The target is a periplasmic sugar binding transcriptional regulator from Escherichia coli.

Target sequence: MVNPSWIFSTNYTRAGGYEATKRMLEHQLPRALFATNEQQALGCLRALAEHGLRVPEDVALVCFNATQESAYNVPSLTAVRQPVDKMARAAIDMLKNWDGEVRRVEFEFYLRTGESCGCQGHEVQPEKK

Starting binder sequence: PRPMIFVGRDSITVGIRPDDPDVPDDAVELSLEGFVEAMLAYEPDKPEVRRSAAEFRAFIAAR

All structures and binding effects described here are predicted by computation, and none was measured in the laboratory.

The first candidate, V49R, is strongly disfavored by the calculation. In the parent sequence, V49 on the binder's second helix rests against target D85. Arginine could in principle pair with that aspartate, but no reliable complex is predicted, so the site may lack room for a long, charged side chain.

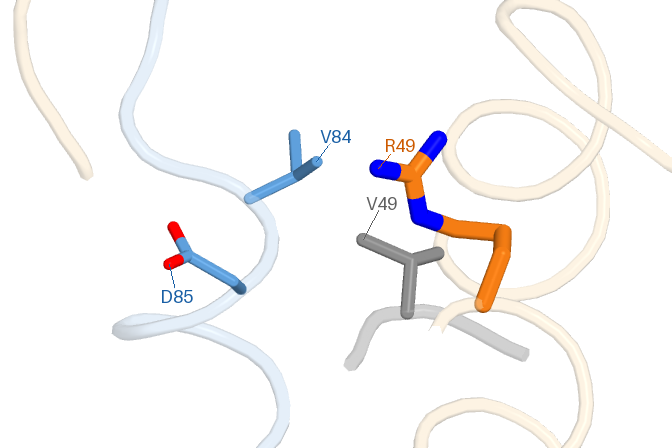
V49R laid onto the parent's pose near target V84 and D85, with the old side chain gray, the new one orange and target residues blue. Dashes in these pictures mark polar contacts in a single prediction; the text follows the consensus of the predictions, so the two can differ.

With P47E, predicted binding is much weaker. Binder P47 has no persistent contact with the target, yet the candidate cannot be placed with confidence. The contacts do not explain this, although proline may help shape the second helix.

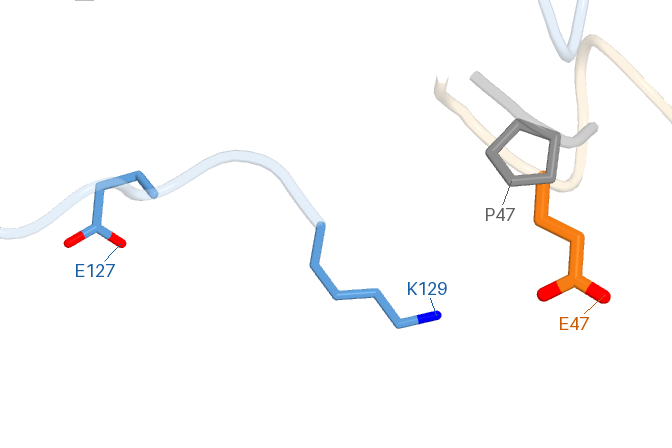
P47E with target E127 and K129.

R9Q leaves the modelled interface essentially unchanged. Both arginine and glutamine in this binder loop lie against target W98, suggesting that the contact does not need a positive charge. The edit is not retained.

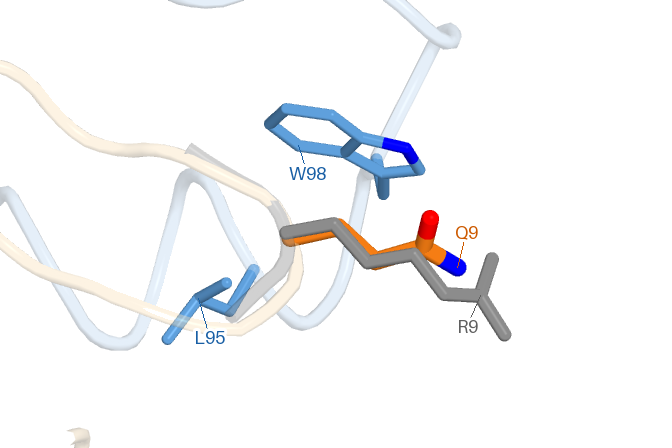
R9Q with target L95 and W98.

E55K/F56Y/F59Y is computed to be highly unfavorable. In the parent's second helix, E55 forms salt bridges with target R89 and K96, while F56 and F59 together cover target A91, I92, L95 and K96. The candidate has no dependable pose. Lysine would face like charges and the tyrosines would bring hydroxyls to a largely nonpolar patch, but these possible costs cannot be separated.

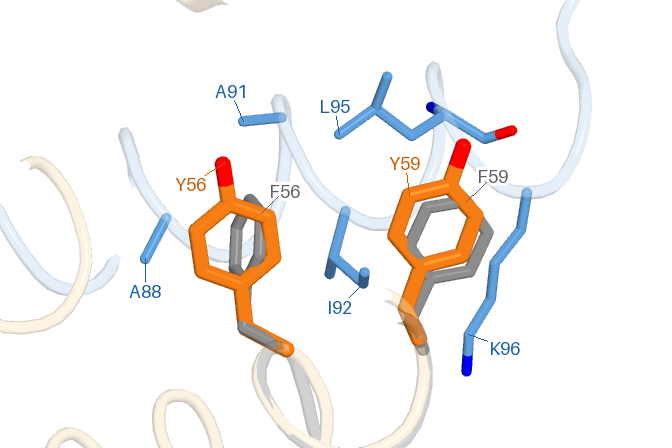
F56Y and F59Y laid onto the parent's pose near target A88, A91, I92, L95 and K96.

Under L32V/P47N/V49K, the modelled interface deteriorates sharply. The parent's L32 touches target L95 and its V49 touches target D85, whereas the candidate finds no well-defined placement. Changes at binder positions 47 and 49 have each been damaging alone, so either could be responsible, and the effect of V32 is unknown.

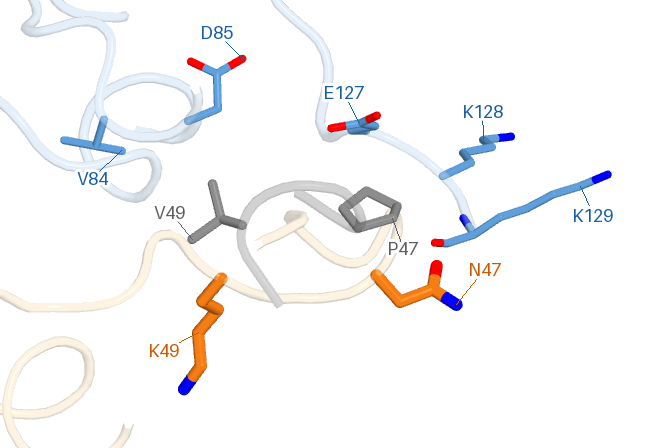
V49K and P47N laid onto the parent's pose near target V84, D85, E127, K128 and K129.

M4Y/R17L/L32P is favored by the calculation. On the binder's first strand, M4 reached only target E106, while Y4 lies against both R104 and E106. Binder R17 paired with E106 but also sat near the like charge of R104; L17 only grazes the two. P32 gives up the contact with target L95. Elsewhere, binder I5 adds target A90, and binder Y42 gains packing on target A66 and a backbone hydrogen bond with Q68. Broader coverage of the target strand and relief of repulsion may both help, though no edit is isolated. This candidate becomes the parent sequence.

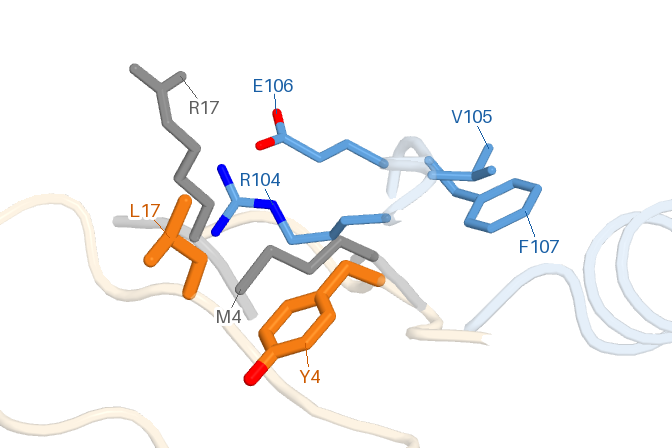
M4Y and R17L with target R104, V105, E106 and F107.

Predicted binding is far weaker with L17F/Y42R/D45S. The parent's Y42, on its first helix, packs against target F8, A66, R81, Q82 and V84 and makes several hydrogen bonds, while its D45 hydrogen bonds to target Q68. No credible pose remains. Since L17 contributes little contact, disruption around positions 42 and 45 seems the likelier cause, with arginine also bringing a positive charge toward target R81.

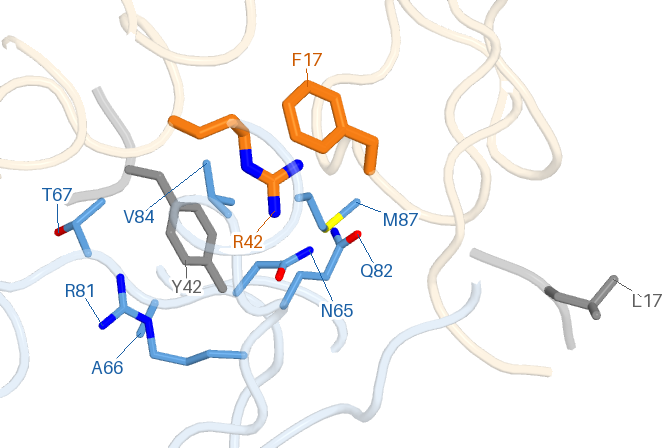
Y42R and L17F with target N65, A66, T67, R81, Q82, V84 and M87.

With F56I, the modelled interface improves. Binder F56 touched target A91, I92 and L95, whereas I56 touches only I92, and binder E55 stops packing against target K96. The shrinking contacts do not account for the gain. Perhaps a smaller side chain that is still nonpolar lets the helices fit together more easily. The edit is carried forward.

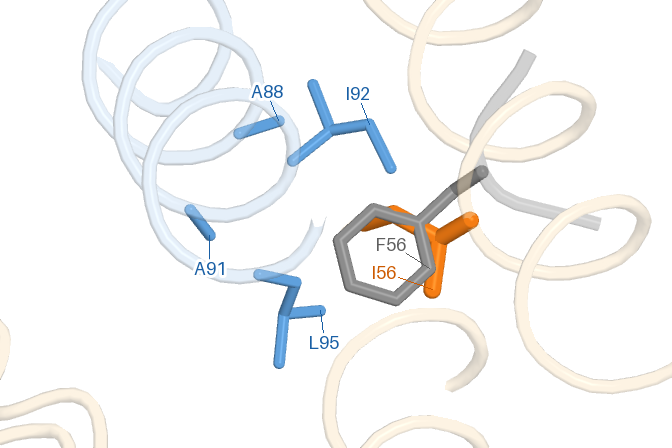
F56I with target A88, A91, I92 and L95.

F6D/K46S is computed to be favorable. On the binder's first strand, F6 lay across target V102, R103 and R104; D6 keeps V102 and R104 and adds a salt bridge to the latter. The loop edit K46S removes a salt bridge with target D85. Binder I56 gains target L95, while binder E43 loses V84. The new charge pair is a plausible source of the benefit, although the edits are not tested apart. Both enter the parent sequence.

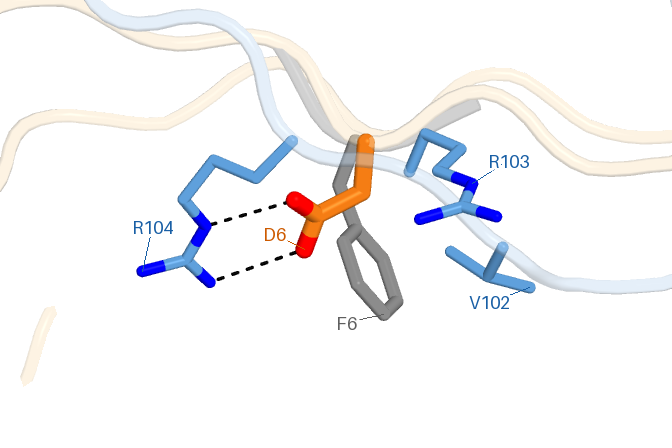
F6D with target V102, R103 and R104.

R2P is disfavored by the calculation. Proline still touches target E106 but cannot make the salt bridge that binder R2 provided. Binder I16, Y42 and E43 also lose packing on target F109, Q82 and Q68, respectively, while binder D19 picks up target T36. The charge pair may help hold the first strand in position.

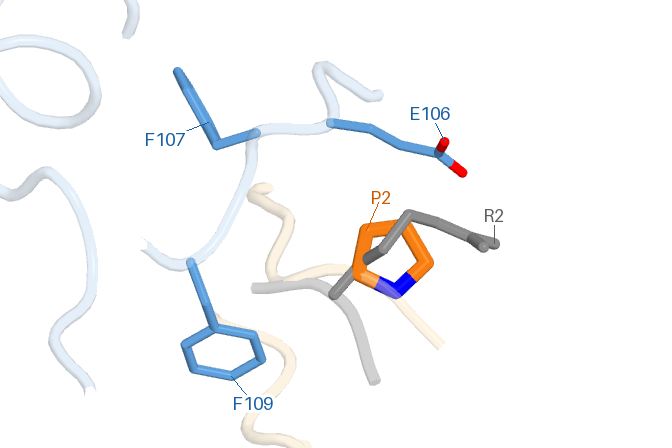
R2P with target E106, F107 and F109.

For I16R, predicted binding is weaker. I16, on the binder's second strand, sits against an aromatic cluster of target W6, F64 and F109. Arginine retains only F109, and binder E43 loses its packing on target Q68. A charged, flexible side chain appears to fill this nonpolar site poorly.

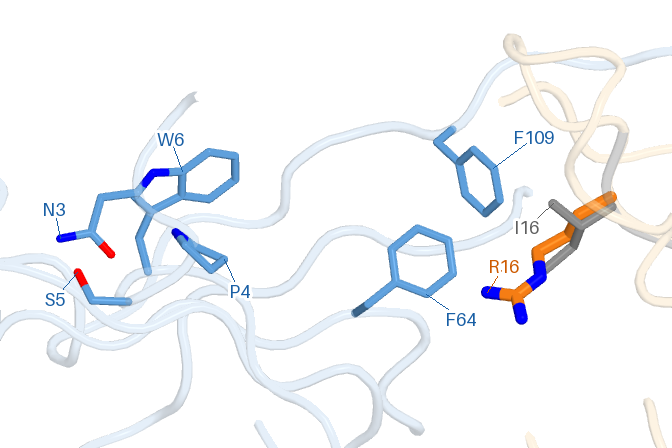
I16R with target P4, W6, F64 and F109.

The calculation also disfavors D6R/I16F/S52V. Binder R6 touches only target V102, giving up the salt bridge with R104, which now shares its charge. F16 keeps target F109 and reaches Q82 but leaves W6 and F64. On the second helix, V52 extends the serine's contact with target A88 to R89 and I92. This and a few gains elsewhere apparently fail to offset the losses, which include the contact of binder I56 with target L95.

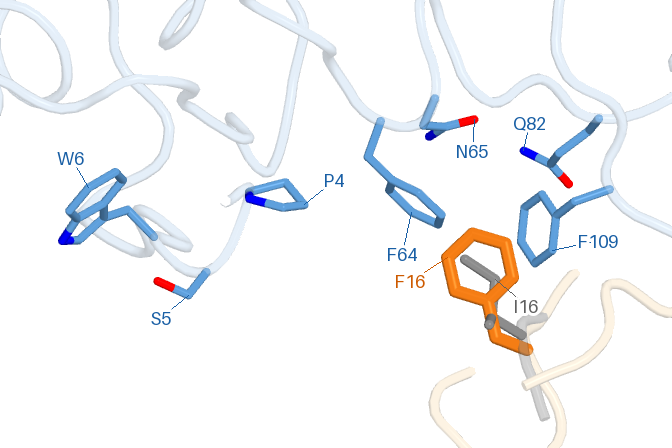
I16F with target W6, F64, Q82 and F109.

With L17S/A38M/D45N, the modelled interface deteriorates greatly. None of the new residues holds a lasting target contact, whereas binder A38 touched target F8 and D45 hydrogen bonded to Q68. Binder Y42 also loses its hydrogen bonds with target N65 and Q68 and its packing on R81. A loosening of this polar network is a reasonable explanation, though it cannot be assigned to one edit.

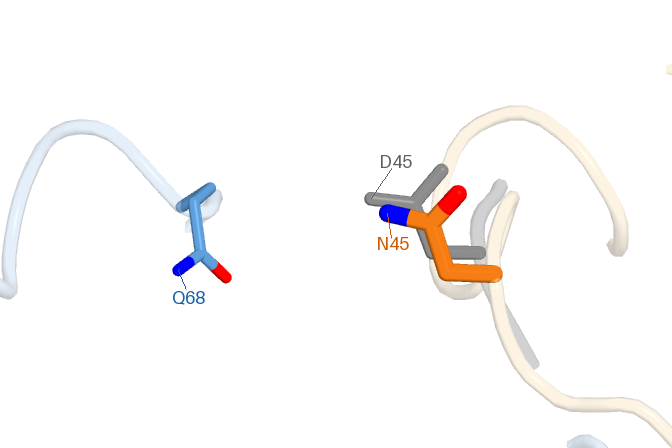
D45N with target Q68.

A38F/S52Y is computed to be roughly neutral. Binder position 38 exchanges target F8 for V84, and Y52 adds target R89 to the existing contact with A88. Binder M39 shifts from target V84 to A88, and F35 gains M87. The larger rings seem to be accommodated by redistributing the packing without net benefit, and the parent sequence stands.

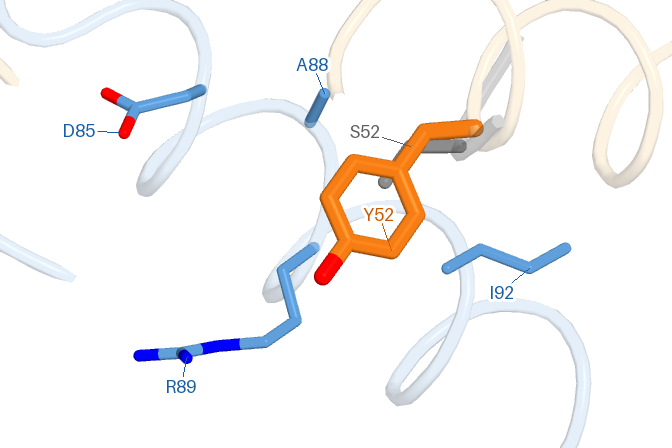
S52Y with target D85, A88, R89 and I92.

I5M/D45Q/I56R is heavily disfavored, and the calculation gives no trustworthy pose. In the parent, I5 nestles among target M87, A90, A91 and F107, D45 bonds to target Q68, and I56 covers target I92 and L95. All three sites change together, so the cause is uncertain, but an arginine on that last nonpolar patch is likely to be costly.

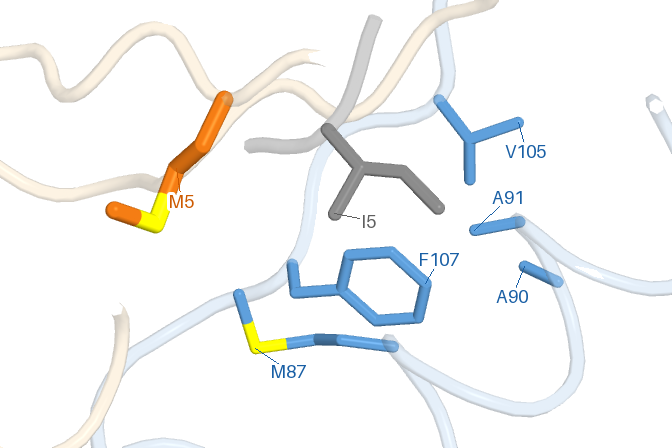
I5M with target M87, A90, A91, V105 and F107.

R2P/Y4F/E29P is computed to be unfavorable. Binder P2 again forfeits the salt bridge with target E106. F4 preserves the tyrosine's packing on target R104 and E106, and position 29 has no regular target contact in either form. Binder Y42 loses hydrogen bonds with target R81 and Q82. R2P was unfavorable alone and could suffice to explain this result.

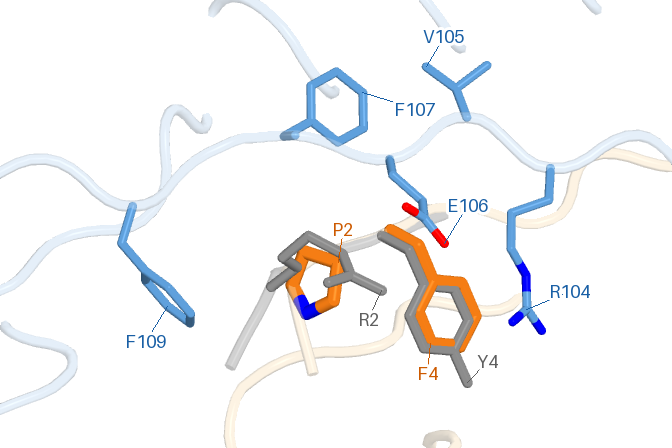
Y4F and R2P with target R104, V105, E106, F107 and F109.

Predicted binding falls steeply with I5L/I16L. Binder L5 keeps the backbone hydrogen bond with target V105 and now packs on that residue, but loses A90 and A91. L16 loses target F64. Farther away, binder Y42 and D45 lose hydrogen bonds to target R81 and Q68, respectively. Leucine and isoleucine are isomers, so shape probably matters at one or both sites, and isoleucine's branching near the backbone also suits a strand.

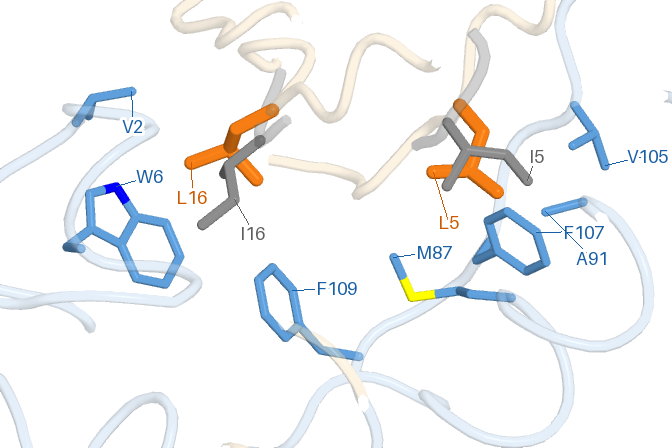
I5L and I16L with target W6, M87, A91, V105, F107 and F109.

Under Y42W/P44V, the modelled interface deteriorates. Binder W42 keeps its hydrogen bonds with target A66 and Q68 and reaches T67, but loses R81, Q82 and the hydrogen bond to N65. V44 adds a backbone hydrogen bond to target Q68, while binder D45 loses its side-chain bond there and bonds to target Y72. Tryptophan, bulkier and lacking a hydroxyl, may be unable to reproduce the tyrosine's network, although the loop edit could also contribute.

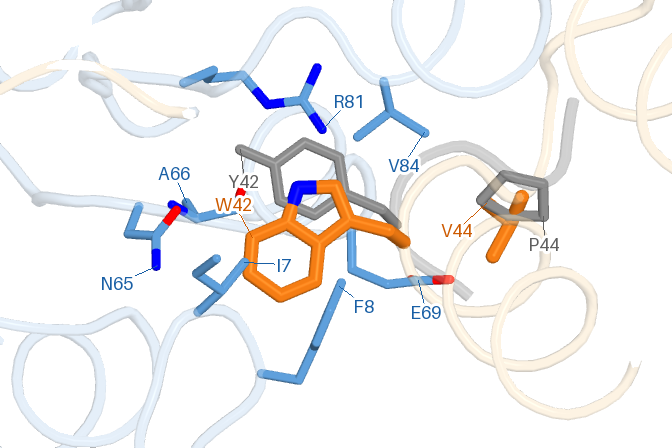
Y42W and P44V with target F8, N65, A66, R81 and V84.

The best design overall carries M4Y/F6D/R17L/L32P/K46S/F56I. It has a confidently modelled interface, and its predicted binding is much stronger than that of the starting binder.

Final binder sequence: PRPYIDVGRDSITVGILPDDPDVPDDAVELSPEGFVEAMLAYEPDSPEVRRSAAEIRAFIAAR

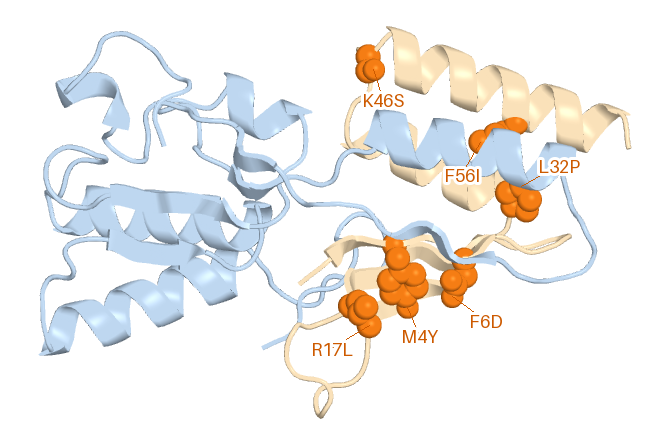
The final complex, with the target pale blue, the binder pale orange and side chains that differ from the start as orange spheres.

Against this target, the predictions favor a binder strand whose P3, I5 and V7 make backbone hydrogen bonds with target F107, V105 and R103. Its charges should complement the target's, with arginine at position 2 for E106 and, on less direct evidence, aspartate at position 6 for R104. An aromatic ring at position 4 covers both target residues. Isoleucine is preferred at position 5, against target M87, A90, A91 and F107, and at position 16, against target W6, F64 and F109.

On the binder's helices, the predictions favor nonpolar residues at positions 35, 56 and 59 along the target helix from A88 to L95, with isoleucine preferred to phenylalanine at 56. Valine at 49 meets target V84 and D85, and glutamate at 55 pairs with target R89 and K96. Binder Y42 and D45 sustain the polar network around target N65, Q68, R81 and Q82, and every candidate replacing either is disfavored, always alongside other edits. The calculations argue against long charged side chains at binder positions 16, 49 and 56, against replacing R2 or P47, and against assuming that leucine can stand in for isoleucine.